Fitting an antibody to a charged helical surface on RhaS

How does a binder grip a surface where charged and oily side chains sit close together? This site on RhaS, a bacterial transcriptional activator, mixes arginines, lysine and carboxylates with exposed aromatic rings, mostly on helices. An antibody has to cover the rings without leaving nearby polar groups short of partners. All structures and outcomes here are computed, so the effects on binding are predictions, not experimental measurements.

The target sequence is: MSRRTFTRHFHKATGMTVVEWLVSERLRRGRELLETTSLSVETIAEKIGFHTATSFRQHFRHRHQVSPRDWRKTFGETA

The starting antibody Fv is: VH: EVQLQQSGAELVRPGALVKLSCKASGFDFTDYAMHWVKQRPEQGLELIGWILAYRGRAIYDPKFQDKASITADTSSNTAYLQLSSLTSEDTAVYYCARDDPLSIAYWGQGTTLTVSS VL: DIKMTQSPSSMSASLGESVTITCKASRDIKKYLSWYQQKPWKSPKTLIYYASNLADGVPSRFSGSGSGQDYSLTISSLESDDTATYYCLQRESRLPTFGSGTKLELK

This is the structural model for those sequences.
Amino acid sequence: MSRRTFTRHFHKATGMTVVEWLVSERLRRGRELLETTSLSVETIAEKIGFHTATSFRQHFRHRHQVSPRDWRKTFGETA
Amino acid sequence: EVQLQQSGAELVRPGALVKLSCKASGFDFTDYAMHWVKQRPEQGLELIGWILAYRGRAIYDPKFQDKASITADTSSNTAYLQLSSLTSEDTAVYYCARDDPLSIAYWGQGTTLTVSS
Amino acid sequence: DIKMTQSPSSMSASLGESVTITCKASRDIKKYLSWYQQKPWKSPKTLIYYASNLADGVPSRFSGSGSGQDYSLTISSLESDDTATYYCLQRESRLPTFGSGTKLELK
Repeated sequence: MSRRTFTRHFHKATGMTVVEWLVSERLRRGRELLETTSLSVETIAEKIGFHTATSFRQHFRHRHQVSPRDWRKTFGETA
Repeated sequence: EVQLQQSGAELVRPGALVKLSCKASGFDFTDYAMHWVKQRPEQGLELIGWILAYRGRAIYDPKFQDKASITADTSSNTAYLQLSSLTSEDTAVYYCARDDPLSIAYWGQGTTLTVSS
Repeated sequence: DIKMTQSPSSMSASLGESVTITCKASRDIKKYLSWYQQKPWKSPKTLIYYASNLADGVPSRFSGSGSGQDYSLTISSLESDDTATYYCLQRESRLPTFGSGTKLELK
């Protein structure tokens, strides 16, 4: 299966590109770590596969309208 | 546009169980918390609790811990409030609302529950 | 558990006046406070979030202020449409809590 054919099938099946899906899954994992651990935002970004904490913060704010820190404050299990 | 459509009014007997629903549209249901709020006639607003649908985590005000059960179905984008062992104290309007973490920005129209002997 | 003390419980005022409603938190809530308006038989409507940010579509005659434990909502140039009950809500803790409400009537 060619790369172009796989990408087309993936988009048809999921409604998103492979890259968009990867970012979405990383952000989901980041939310869970923000809620369930006391790991720093920098450590979380590394663990979930973001290149930088800045990139993680930017994508997270775009998706959830608040910073990772504010998410943890609001929904963290240890707050 | 963001919409929260709540189920219709309920008239029930004491001791019964009721399940109220809140169907979400216009946003990704898994990205937000959903709140349930109680308002008795001519009284203030009381938070019952909230749920994060993406992993089914619900948190309750202690006074509702044994009264309410909050669940969500991500396949239908619907949040639920189940109330058990109903008494006249449960007669109220019940609101669902979407939590944008700095504010509760969008509210459903409310569901009137009447518990009558 | 954070207690919110809202005052006054009710008030009357004339068209064109300014009124101020207050909420005091039992501890520092770091500006994590919002204000809501509820008209009879209607759902609450967001007015202010993060103590002073005006929600979309809310007239600028509504303003919020405060920090720490002490917060206020000011409604200037009162209009008849402002007859409603107003609530504060703290969001600093995992379990938000409402103030008891302030019923505003125009004379």

Numbering runs sequentially along each chain, with no antibody scheme. Binder residues are marked heavy or light, and the rest belong to the target.

In the starting model, heavy A33, W50, L52 and P101 gather around the target's F75. Heavy Y54, R55 and R57 face its E35, while light Y32 and E92 meet its K73. Each variant is compared with the working design, the best so far, which is initially this Fv.

What happens when heavy D31S and light E92H remove two negative charges? The calculation strongly disfavors the variant. In the working design, heavy D31 rests against the target's R63 and H64, and light E92 forms a salt bridge with K73. Losing charge beside these basic residues could be costly, but the variant has no reliable placement against which to check that idea.

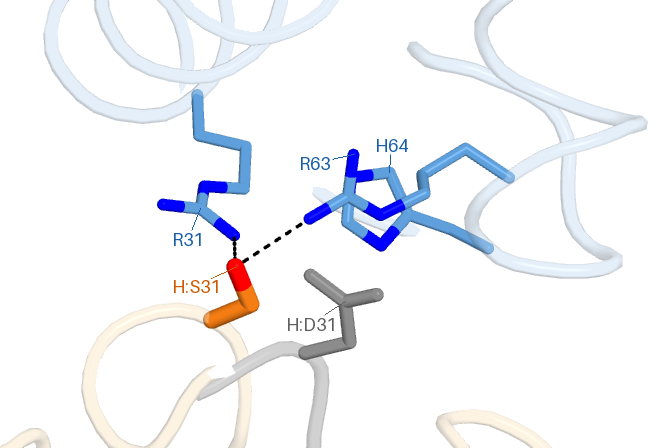
Heavy D31S beside target R31, R63 and H64, with the old side chain in gray, the new one in orange and target residues in blue. Each close-up shows one of several predicted models, with close polar atoms joined by dashes; the text goes by what most predictions agree on, which may be fewer bonds.

How does heavy D31S fare alongside heavy D99G and P101K? Affinity is expected to fall sharply, and the model cannot settle on a bound arrangement. Heavy D99 only grazes the target's F75, but heavy P101 nestles against V66, W71 and F75. A charged lysine may suit that nonpolar patch poorly, and losing proline while adding glycine could loosen the loop.

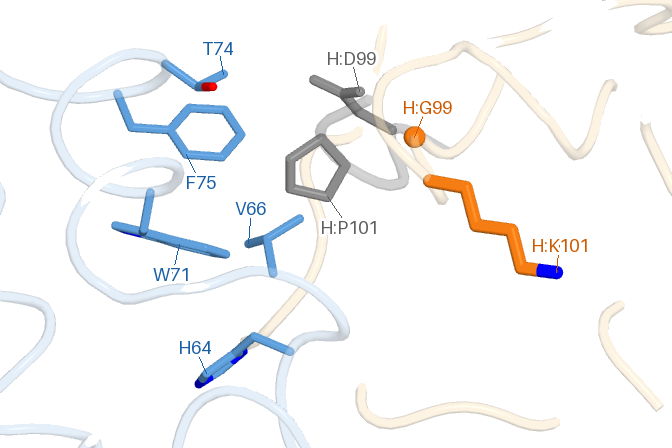
Heavy P101K and D99G laid onto the earlier design's pose, near target V66, W71 and F75.

What about heavy Y32F, Y54P and P101H? This set is strongly disfavored by the calculation, with no dependable docking. The swaps remove the hydroxyl that heavy Y32 offers the target's Q65, the heavy Y54 side chain that lies along R28 and R31 and hydrogen-bonds to E35, and the proline at the nonpolar patch. Too much changes to single out a cause.

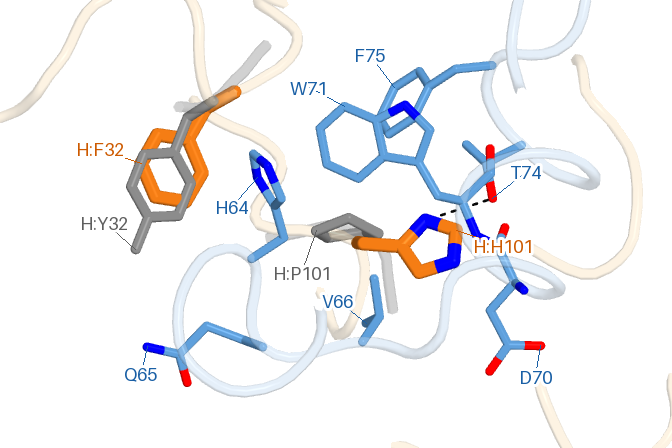
Heavy P101H and Y32F with target Q65, V66, W71 and F75.

What follows from heavy T30S and D31G with light Y32R? A large loss of affinity is predicted, and the binder's position becomes uncertain. Heavy T30 and D31 make backbone hydrogen bonds to the target's R31 and H64, which a more flexible loop might hold less well. Light Y32 hydrogen-bonds to D70 and leans on K73. Arginine could pair with the former but might repel the latter.

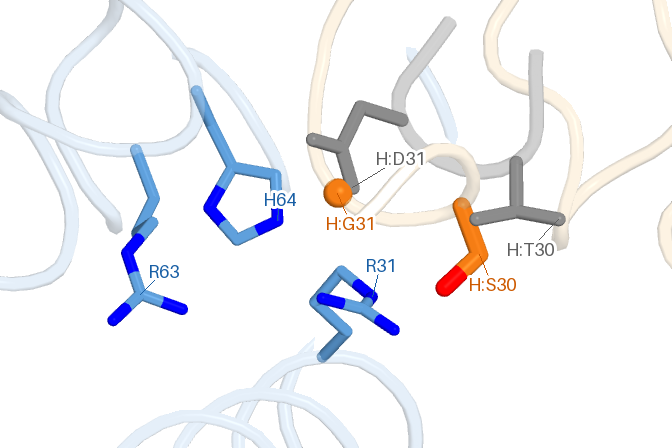
Heavy D31G and T30S near target R31, R63 and H64.

How does the calculation treat heavy D99M with light S93K and R94K? It favors them, and this variant becomes the working design. Light R94 hydrogen-bonds to the target backbone at G76 and E77, whereas its lysine replacement reaches the backbone at K73 and G76. Neither heavy M99 nor light K93 keeps a steady hold on the target, so any contribution from them is probably indirect.

Elsewhere, heavy D31 gains a salt bridge to R31 and heavy P101 reaches D70, while heavy Y54 slips off R28 and heavy R57 loses its salt bridge to E35 and bonds to the G76 backbone. The interface adjusts broadly, and no single swap can take the credit.

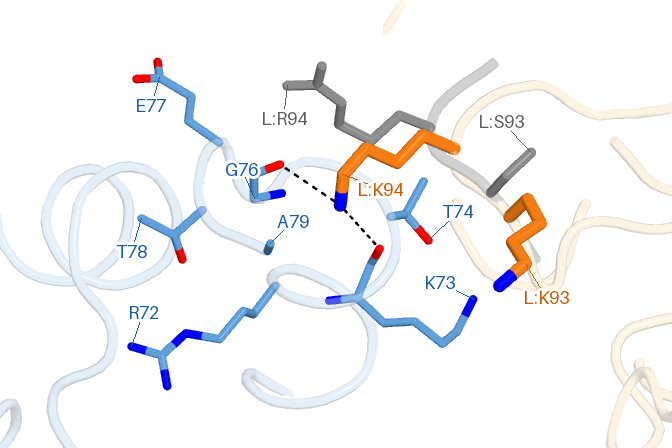
Light R94K and S93K beside target K73, G76 and E77.

What do the nonpolar replacements heavy P101V and light Y32W bring? They are expected to reduce affinity greatly. Valine keeps the proline's contacts with the target's V66, D70, T74 and F75 and adds W71. Tryptophan still lies against D70 and K73, but the tyrosine's hydrogen bond to D70 is gone. That bond, or proline's restraint on the loop, may matter more than the added packing.

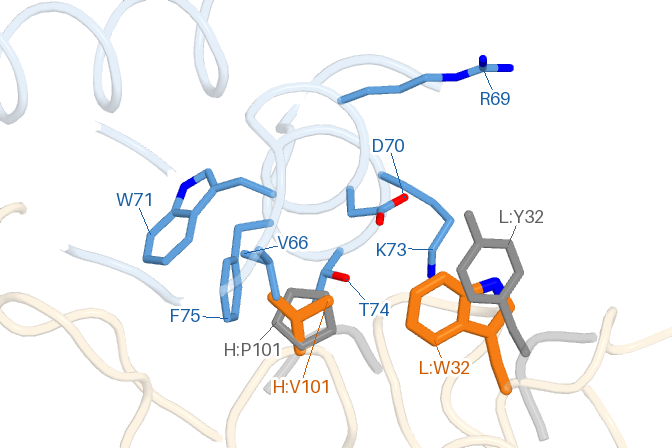
Heavy P101V and light Y32W among target V66, D70, W71, K73 and F75.

How do two asparagines, heavy R55N and P101N, perform? The calculation counts heavily against them and finds no convincing complex. Heavy R55 forms salt bridges with the target's E35 and E77, which a neutral amide cannot reproduce. At heavy 101, a polar group replaces the ring beside V66 and F75. Either change could be responsible.

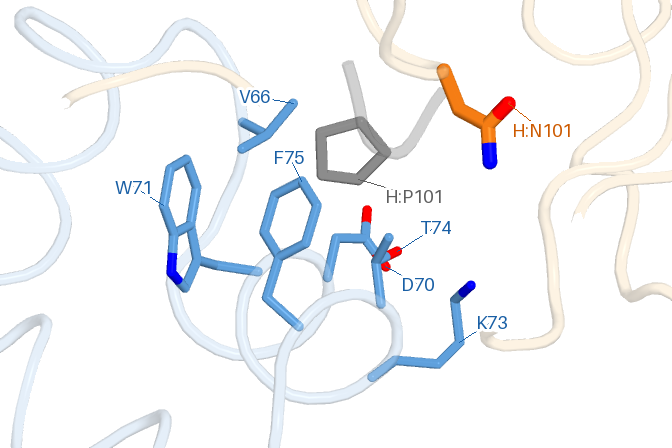
Heavy P101N laid onto the earlier design's pose, near target V66, D70, T74 and F75.

What is the effect of heavy L52I with light R91K and K94L? Predicted affinity drops steeply, and no binding mode is well supported. Heavy L52 sits against the target's F75, where isoleucine's earlier branch may fit differently. Light R91 makes a backbone hydrogen bond with K73. Light K94 bonds to the backbone of K73 and G76, something a leucine side chain cannot do.

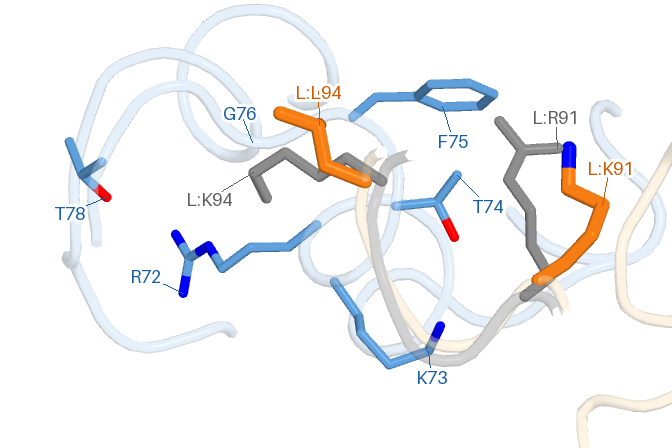
Light K94L and R91K laid onto the earlier design's pose, beside target K73, T74 and G76.

Where do heavy P101D and L102T with light E92H lead? They are strongly disfavored by the calculation, leaving the bound geometry unresolved. Light E92 now only brushes the target's K73, while heavy P101 and L102 both touch V66. The heavy swaps make that contact more polar and would put a carboxylate near D70, a plausible mismatch.

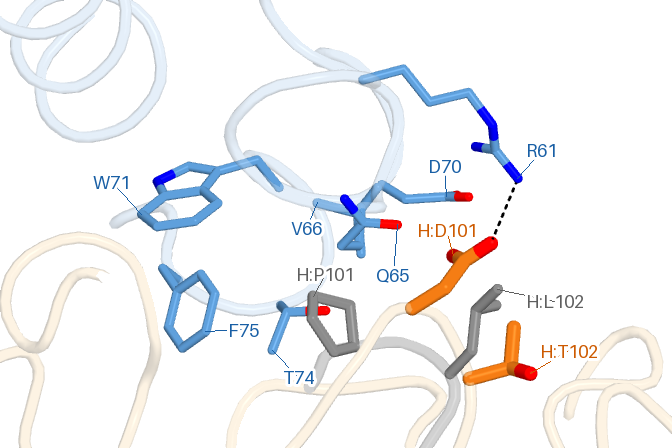
Heavy P101D and L102T with target V66, D70 and F75.

What comes of heavy D31E and L52W with light R91I? The variant is expected to bind far more weakly and cannot be placed with confidence. Heavy D31 pairs with the target's R31 and R63, and glutamate keeps the charge but changes the reach. Tryptophan may crowd the space heavy L52 occupies beside F75, while isoleucine could disturb the backbone bond between light R91 and K73.

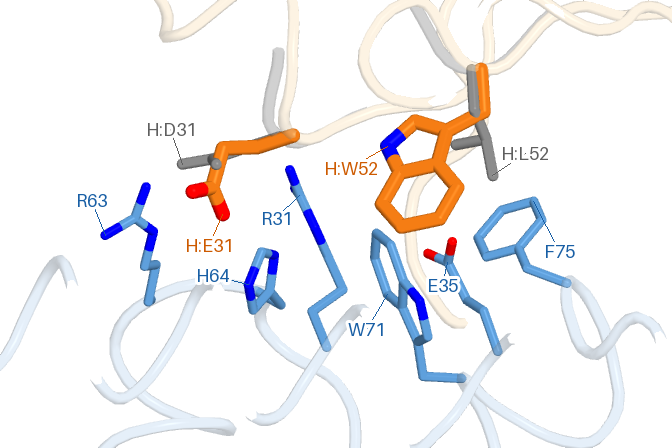
Heavy D31E and L52W laid onto the earlier design's pose, near target R31, R63, W71 and F75.

What happens when heavy D31S is paired with heavy Y32F? The pair is expected to enhance affinity and joins the working design. Serine gives up the salt bridges to the target's R31 and R63, but still touches R63 and makes a backbone hydrogen bond with H64. Phenylalanine trades the hydrogen bond to Q65 for packing against H64 and Q65. Heavy Y54 also regains R28, and light R91 meets T74.

Close fit may serve this loop as well as charge pairing does. Both swaps have appeared in disfavored variants, with other partners and on the starting design, so those results do not condemn either one individually.

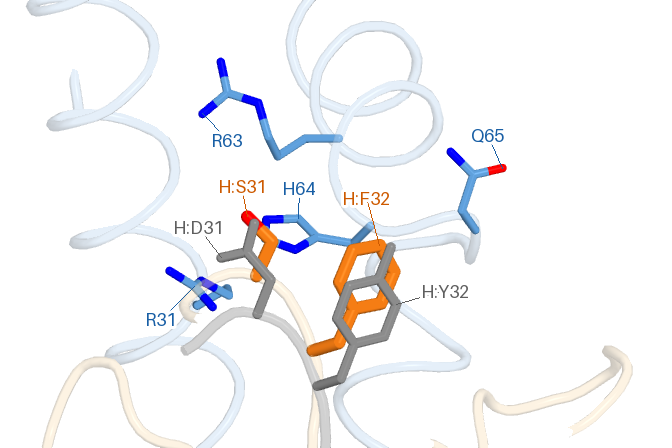
Heavy D31S and Y32F beside target R31, R63, H64 and Q65.

How do two glutamines, heavy R57Q and light E92Q, compare? The calculation disfavors them by a wide margin and yields no trustworthy placement. Light E92 has little contact with the target's K73. Heavy R57, however, now forms salt bridges with E35 and E77 and hydrogen-bonds to the F75 backbone. Removing its charge is the likelier cause, although the swaps are not tested separately.

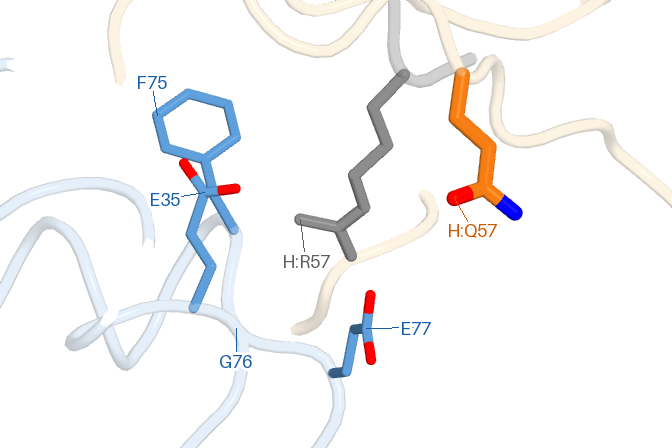
Heavy R57Q near target E35, F75 and E77.

What do heavy A53P and R55N do together with light E92H? They are favored by the calculation, and all three are carried forward. Asparagine replaces the salt bridges from heavy R55 to the target's E35 and E77 with a hydrogen bond to E35. Light H92 rests against K73, which the glutamate only skims. Heavy 53 has no lasting target contact before or after, though proline might stiffen its loop. Meanwhile, heavy S31 loses touch with R63, and heavy P101 with F75.

With heavy R57 still supplying charge, a second arginine appears dispensable. The earlier setbacks involving heavy R55N and light E92H probably reflect their context.

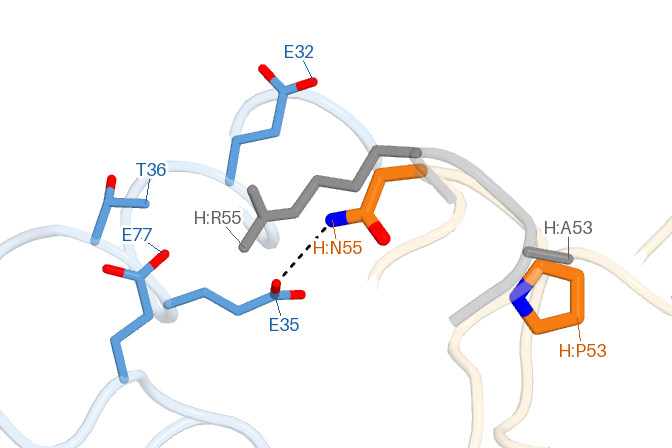
Heavy R55N and A53P with target E32, E35 and E77.

What about heavy M34I and L102I with light P96A? A large reduction in affinity is expected, and the docking becomes unreliable. Heavy M34 and light P96 have no persistent target contacts, and heavy L102 only grazes D70. The contacts do not explain this result, though the binder's internal packing may be involved.

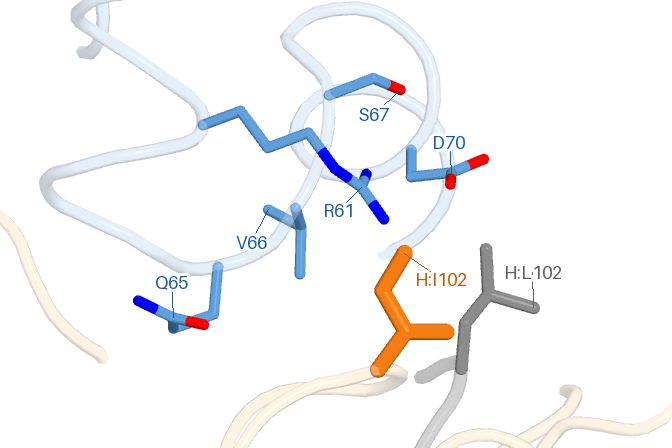
Heavy L102I near target Q65, V66 and D70.

What happens when heavy L102I and light P96A accompany light K30S instead? This variant is also strongly disfavored by the calculation and lacks a credible bound structure. Light K30 makes no steady target contact either. Suspicion falls on the two shared swaps, which might alter the loops' shape, but they cannot be told apart.

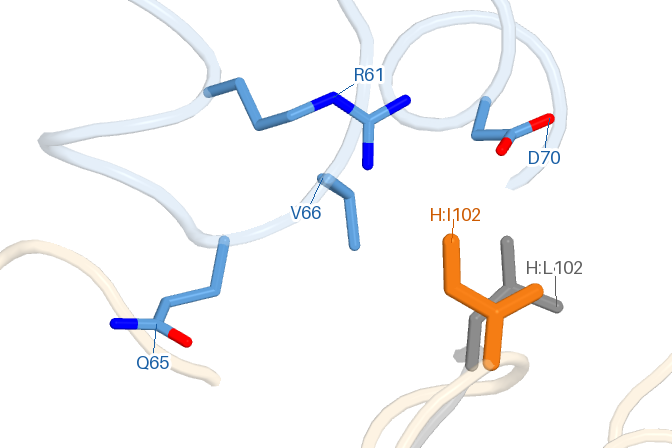
Heavy L102I beside target R61, Q65, V66 and D70.

How does the heavy chain's third binding loop respond to heavy P101G, L102I and I104L? Predicted affinity falls a long way, with no settled pose. Glycine removes the ring that meets the target's V66 and T74 and frees the backbone. Heavy L102 has only its glancing contact with D70, and heavy I104 has no steady one, so a change in loop shape is a reasonable guess.

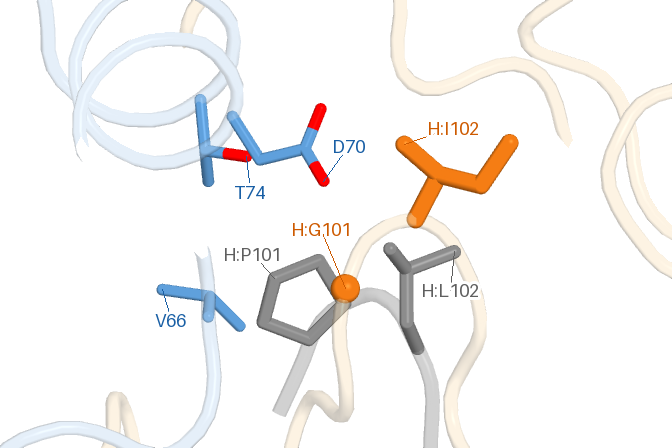
Heavy P101G and L102I with target V66, D70 and T74.

The best design overall carries heavy D31S, Y32F, A53P, R55N and D99M, with light E92H, S93K and R94K. The calculation favors it far above the start, though its modeled interface is only moderately certain.

Its sequence is: VH: EVQLQQSGAELVRPGALVKLSCKASGFDFTSFAMHWVKQRPEQGLELIGWILPYNGRAIYDPKFQDKASITADTSSNTAYLQLSSLTSEDTAVYYCARMDPLSIAYWGQGTTLTVSS VL: DIKMTQSPSSMSASLGESVTITCKASRDIKKYLSWYQQKPWKSPKTLIYYASNLADGVPSRFSGSGSGQDYSLTISSLESDDTATYYCLQRHKKLPTFGSGTKLELK

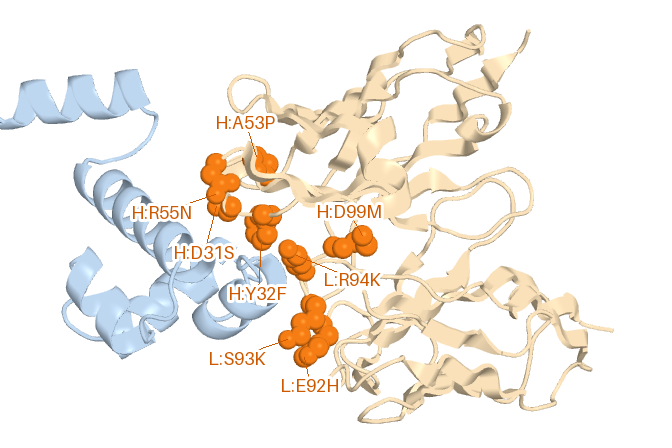
The final complex, with the target in pale blue, the binder in pale orange and side chains that differ from the start as orange spheres.

The predictions favor nonpolar cover for the target's F75 and W71, supplied by heavy A33, W50 and L52, with heavy P101 against V66 and T74. Around E35 they favor an aromatic hydrogen-bond donor at heavy 54 and arginine at heavy 57, while a neutral amide suffices at heavy 55. A small residue at heavy 31 and an aromatic ring at heavy 32 suit H64 and Q65, with the heavy 30 backbone bonding to R31. On the light chain, Y32 offers a hydroxyl to D70 and joins H92 against K73, while R91 meets T74.

The predictions discourage replacing heavy P101, reshaping heavy L52 or L102, neutralizing heavy R57 and giving up light Y32. Because every variant combines swaps, these cautions apply most firmly to the combinations tried. Overall, the calculation favors well-fitted rings and a few well-placed polar groups, without requiring a salt bridge for every charge on the target.